# A minibinder against the W59–F68 surface of a SnoaL-like protein

The surface this binder covers is built around a target helix that displays hydrophobic W59, V63 and F67 beside acidic E62, with F68 just beyond its end. On one side, G47 leads into a strand running from G48 to D51. Loop residues including L99, E101 and the C-terminal L146 also border the site. The target is a SnoaL-like domain-containing protein from Actinomycetota.

Target sequence: MDLQEISDRLEIEGVLVRYTRAIDAGDWDALDSVFTPDAEIDYTESGGIADTYPAVKAWLAEVLPAFFPRRMHSLAQVDARLDGDTAQVTAYFHNPMPLPEPGGADGPDATNIVEFGGLYHHTMVRTADGWRSRRLHEEIVWKRGL

Starting minibinder, 66 residues: GYKIMFISIRFESGKVYSVLIYKEGNKVLVKVKALDIEIKSEKYDFEPPDDEQLKEEIIKKLKENQ

All structures and outcomes here are computed predictions, with no experimental confirmation.

The binder starts by presenting three strands. On the first, I4 touches target L146, F6 sits among G47, W59, V63, F67 and F68, S8 hydrogen-bonds to G47, and R10 forms a salt bridge with D51. On the second, S18 hydrogen-bonds to target W59, and L20 lies against F67 and F68. On the third, K33 rests on target E62 and A66.

Every substitution is in the binder. Each mutant is made from and compared with the current lead, meaning the best design so far, which is initially the starting sequence.

## The sheet and the loop beside the helix

Combining S8→T on the first strand with Y22→F on the second gives weaker predicted binding. Threonine keeps serine's hydrogen bonds to target G47 and adds contact with I49. Phenylalanine settles against target L99, which tyrosine only grazes. These contacts do not explain the decline, and both substitutions are dropped.

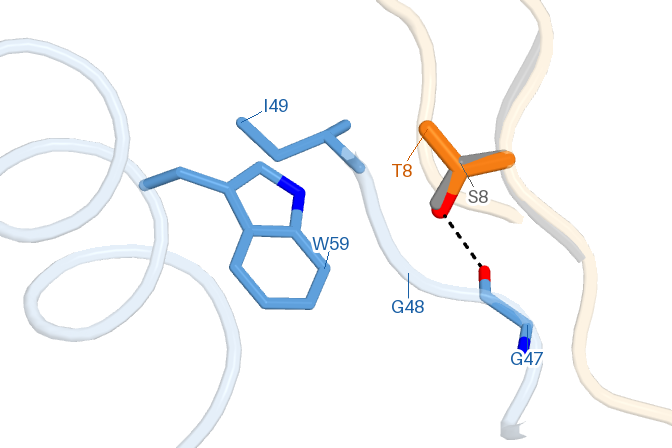
S8→T beside target G47, G48, I49 and W59, with the old side chain gray, the new one orange and target residues blue. Only one of the repeated predictions is pictured each time, with dashes for its possible hydrogen bonds; a bond that most other predictions lack is treated as absent in the text.

With K31→E on the third strand, predicted binding is about the same, so the current lead stays. Lysine only brushes target F67, whereas glutamate lies against it. Tolerance of a charge reversal suggests that charge at this position matters little in the starting design.

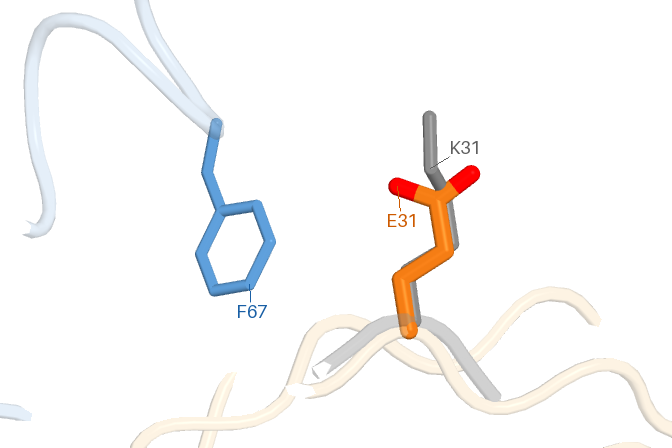
K31→E next to target F67.

The loop substitution D36→G makes predicted binding much stronger. Aspartate has no lasting target contact, but the glycine backbone hydrogen-bonds to target E62. Binder K33 also gains a salt bridge to E62 and contact with V63, while binder Y22 settles onto target L99.

Glycine allows backbone angles that other residues disfavor, and losing aspartate removes a negative charge near an acidic partner. Either effect could help the loop approach the helix. This mutant becomes the current lead.

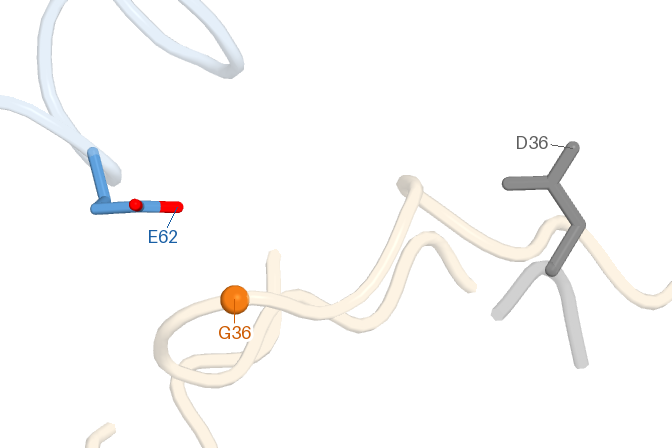
D36→G near target E62, with the old binder superimposed on the new pose.

## Side chains facing F67 and the target's loops

Predicted binding is much weaker with K31→V. Both side chains contact target F67, although binder K33 loses its contact with V63. Short, branched valine may fit less well than the longer, flexible lysine or glutamate, bearing in mind that glutamate is tested only before the loop change.

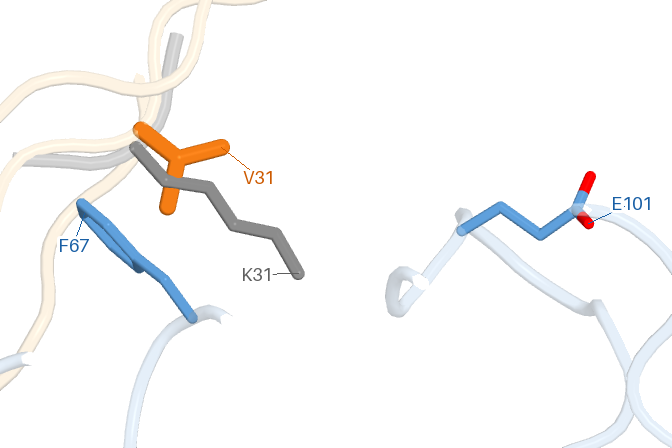
K31→V with target F67 and E101.

Pairing L20→K on the second strand with L35→F in the loop leaves predicted binding much weaker, with no reliable placement of the binder. In the current lead, L20 covers target F67 and F68, and L35 meets A58, W59 and E62. Burying a charge against aromatic rings is probably costly, and a bulkier loop residue could crowd the helix, but the effects cannot be separated.

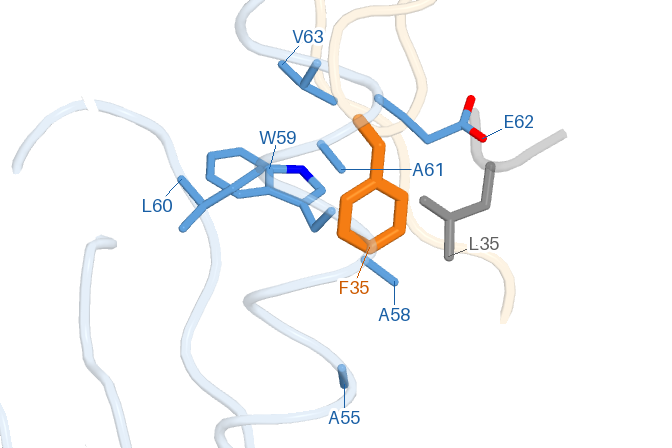
L35→F beside target A58, W59 and E62, with the mutant overlaid on the earlier design's pose.

The mutant carrying Y2→F and I4→W has weaker predicted binding. In the binder's N-terminal loop, residue 2 loses its contact with target P102. Tryptophan at 4 keeps L146 and exchanges L99 for V114, F116, K143 and G145, with hydrogen bonds to K143 and the R144 backbone. Meanwhile, binder K33 slips off target V63. A broader footprint for one side chain does not guarantee a better interface overall.

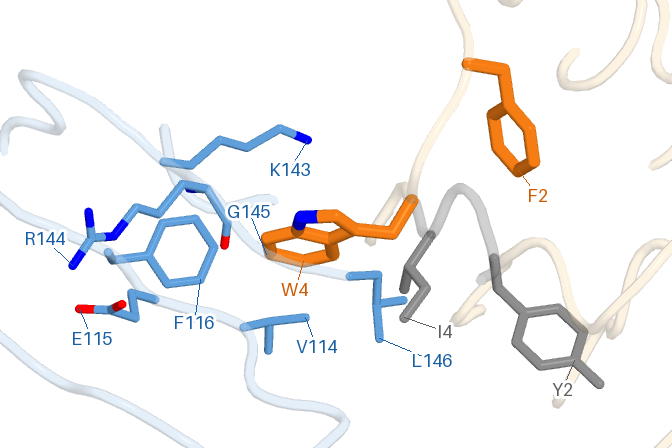
I4→W and Y2→F, with target V114, F116 and K143 through L146.

Together, K31→F and K33→E on the third strand weaken predicted binding sharply. Position 31 still touches target F67, but at 33 the salt bridge to target E62 gives way to neighboring negative charges. Binder G36 loses its hydrogen bond to E62, and binder V16 and Y22 lose target I49 and L99, respectively. Repulsion is a likely contributor, though F31 may also matter.

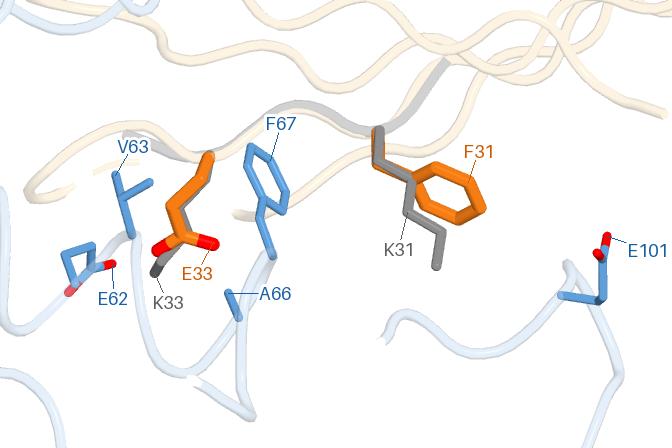
K33→E and K31→F facing target E62, V63, A66 and F67.

On its own, Y22→F leaves predicted binding essentially unchanged. The ring stays against target L99 and gives up contact with E101, so the tyrosine hydroxyl seems dispensable here. The current lead retains Y22.

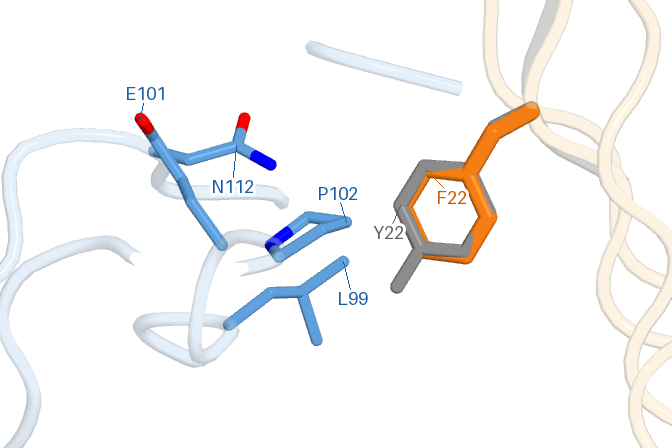
Y22→F among target L99, E101, P102 and N112.

## The third strand opposite E62

K33→D gives much weaker predicted binding. Lysine lies along target V63, A66 and F67 while pairing its charge with E62. Aspartate loses that packing and puts a like charge near E62. Binder S18, Y22 and L35 also lose contacts. This single substitution supports the inference that an acid is poorly suited to position 33.

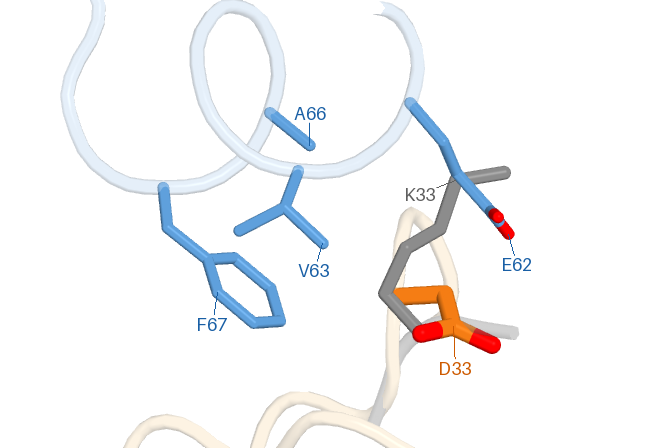
K33→D opposite target E62, V63, A66 and F67.

For K33→Y, predicted binding is much weaker, and no dependable bound arrangement emerges. Tyrosine offers a sizeable surface for packing but cannot replace lysine's salt bridge to target E62. Avoiding negative charge is apparently insufficient: the position seems to favor a flexible chain with a positive tip.

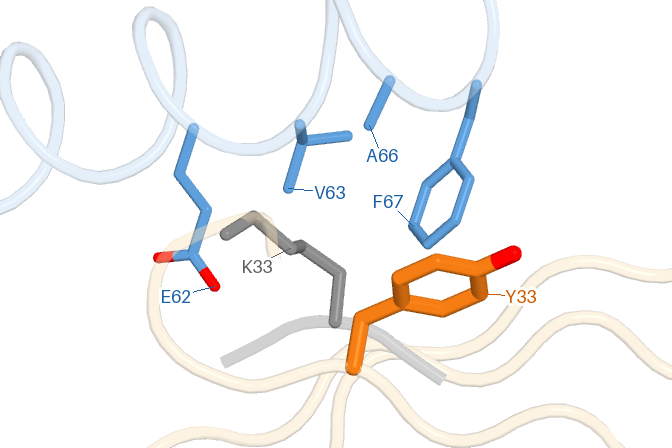
K33→Y with target E62, V63, A66 and F67.

## The first and second strands

Making I4→L and L20→E together greatly weakens predicted binding and leaves the binder's position uncertain. In the current lead, I4 touches target L99 and L146, while L20 meets F67 and F68. Mutants with either charge at 20 thus fare poorly, consistent with a need for hydrophobic cover there. Each carries another substitution, however, so neither isolates the effect.

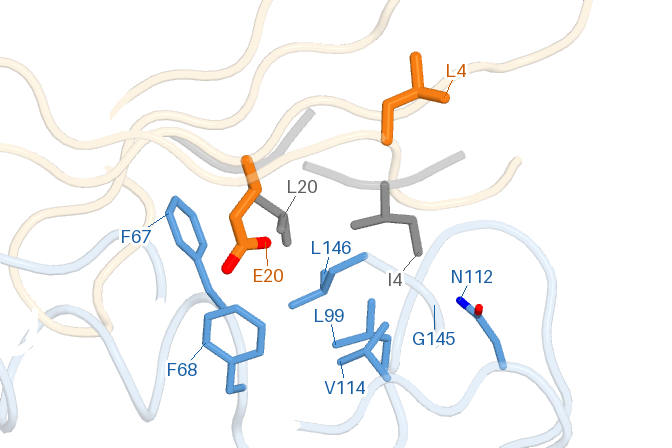
I4→L and L20→E overlaid on the earlier design's pose, near target F67, F68, L99 and L146.

Predicted binding becomes much weaker when R10→I accompanies S18→T. Isoleucine loses arginine's salt bridge to target D51 and finds no steady partner. Threonine preserves serine's hydrogen bond to W59 and contact with V63, and adds F67. Elsewhere, binder V16 and Y22 part from target I49 and L99. The missing salt bridge is a plausible cause, although threonine's extra methyl group could also disturb the fit.

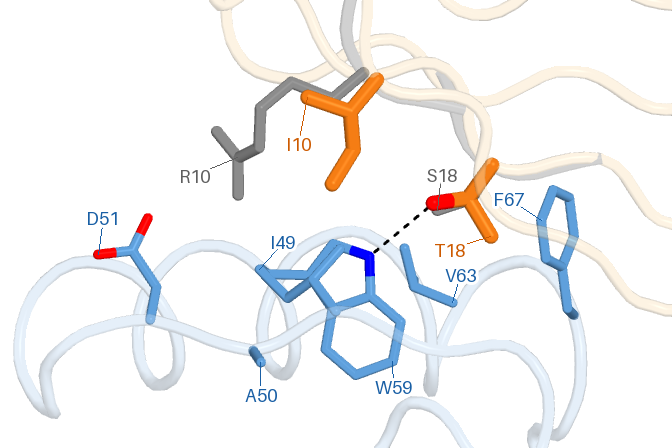
S18→T and R10→I with target I49, D51, W59, V63 and F67.

## Around the aromatic patch

Two loop substitutions, I37→E and I39→V, give stronger predicted binding. I37 has no persistent target contact, and its replacement only skims target E62. Valine at 39 keeps isoleucine's contact with F67. Binder V16, Y22 and K33 actually lose contacts with target I49, L99 and V63, respectively, so the contacts offer no clear explanation.

A polar residue may suit a loop position that has little to pack against, but neither substitution can be credited alone. Both join G36 in the current lead.

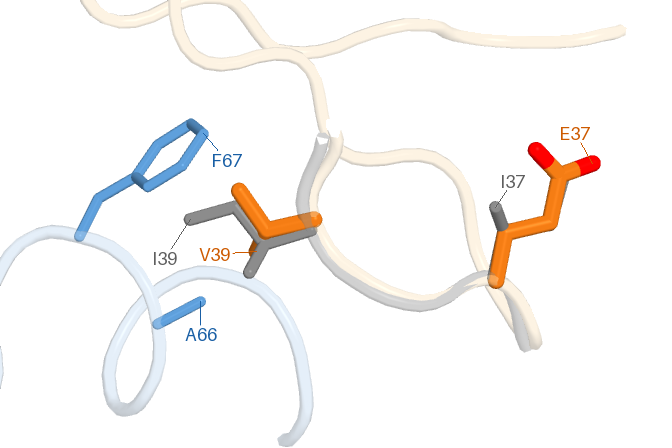
I39→V and I37→E near target A66 and F67.

With F6→Y and K33→F, predicted binding is much weaker and the complex cannot be modelled with confidence. The first substitution adds a hydroxyl to a ring nestled among target W59, V63, F67 and F68, where it might lack a hydrogen-bond partner. The second removes the charge that pairs with target E62. Either could be damaging.

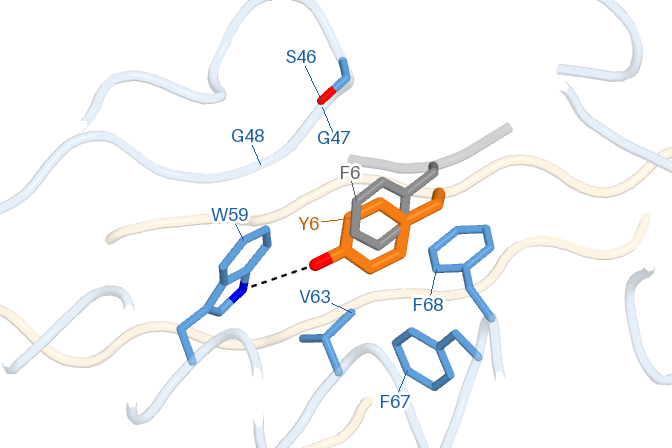
F6→Y amid target G47, W59, V63, F67 and F68.

R10→F plus K31→L produces much weaker predicted binding, without a trustworthy bound pose. In the current lead, R10 bridges to target D51 and hydrogen-bonds to the A50 backbone, and a phenylalanine side chain can do neither. Leucine also changes the shape presented to target F67. Since valine alone at 31 is costly, the loss cannot simply be assigned to position 10.

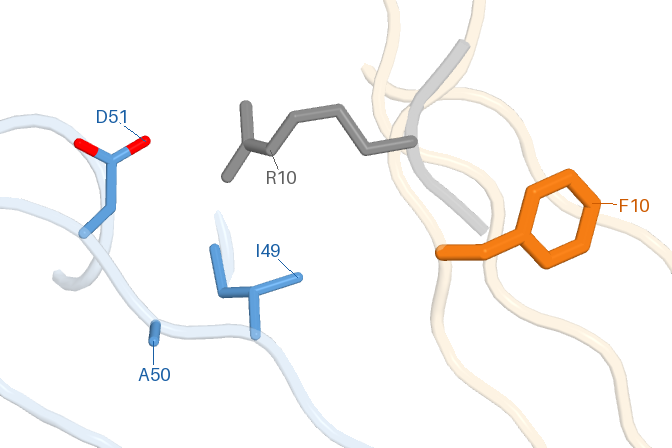
R10→F by target I49, A50 and D51, with the mutant placed on the earlier design's pose.

In the loop, L35→I with E37→P makes predicted binding far weaker. Residue 35 shifts from target A58 and E62 to W59, and residue 37 loses its faint contact with E62. Binder K33 regains target V63, but G36 loses its hydrogen bond and V39 leaves F67. Proline and β-branched isoleucine both restrict the backbone, so placing them around G36 may distort the loop.

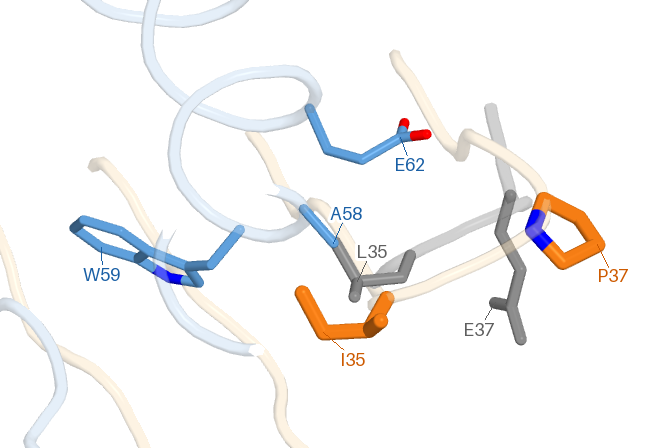
L35→I and E37→P alongside target A58, W59 and E62.

Predicted binding is far weaker after F6→G, and the binder has no well-defined place on the target. The substitution removes the whole ring that spans target G47, W59, V63, F67 and F68. This probably leaves a hole in the hydrophobic center of the interface, and glycine may also destabilize the first strand.

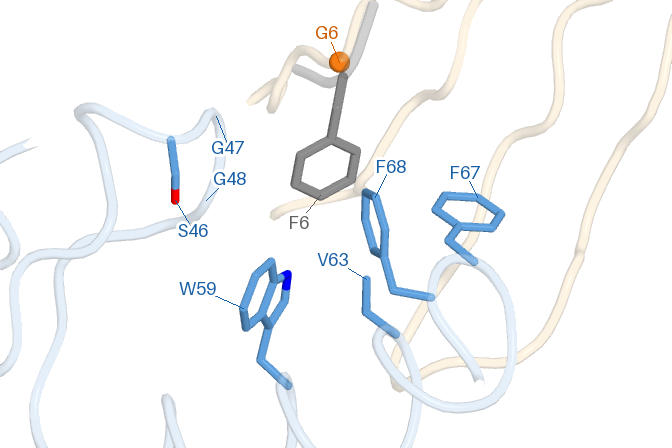
F6→G superimposed on the earlier design's pose, with target G47, W59, V63, F67 and F68.

The combination of Y22→P and L35→S yields much weaker predicted binding. Proline loses tyrosine's contact with target E101, while serine merely grazes E62 where leucine rests on A58 and E62. Binder I4 gains contacts with target F68 and V114 and a backbone hydrogen bond to G145, without making up the difference. Proline may disrupt the second strand, and serine may be too small to cover the helix.

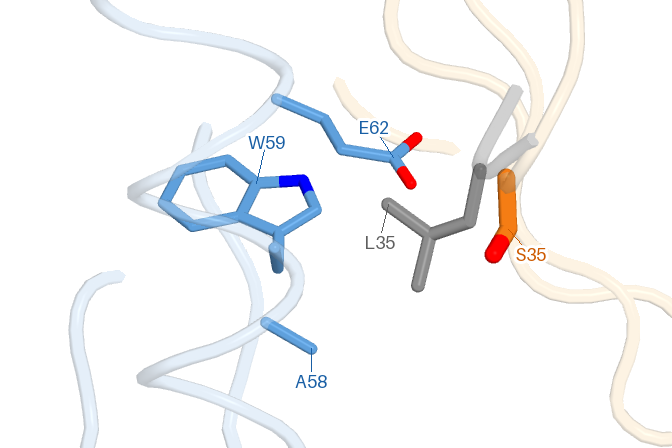
L35→S beside target A58, W59 and E62.

## The interface as a whole

The best design carries D36→G, I37→E and I39→V. Its predicted binding is much stronger than that of the starting design, and its interface is modelled with confidence.

Final sequence: GYKIMFISIRFESGKVYSVLIYKEGNKVLVKVKALGEEVKSEKYDFEPPDDEQLKEEIIKKLKENQ

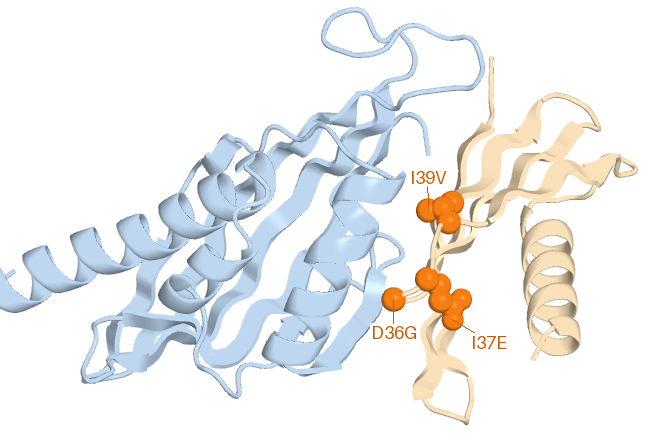
The final complex, with the target pale blue, the binder pale orange and side chains that differ from the start shown as orange spheres.

The predictions favor a hydrophobic center with polar anchors around it. Binder F6 supplies a ring for the patch formed by target W59, V63, F67 and F68, supported by leucine at 20. Lysine at 33 pairs with target E62, and arginine at 10 with D51. Small hydroxyl-bearing residues at 8 and 18 hydrogen-bond to target G47 and W59. Among these positions, the evidence is most direct for 6 and 33, because the others change only in pairs.

In the binder's loop, the predictions favor glycine at 36, whose backbone reaches target E62, together with leucine at 35 and the E37 and V39 combination. They disfavor acidic or aromatic replacements for K33, valine at 31 and removal of the F6 ring. Less directly, they also argue against charge at 20, hydrophobic replacements for R10, and proline at 22 or 37.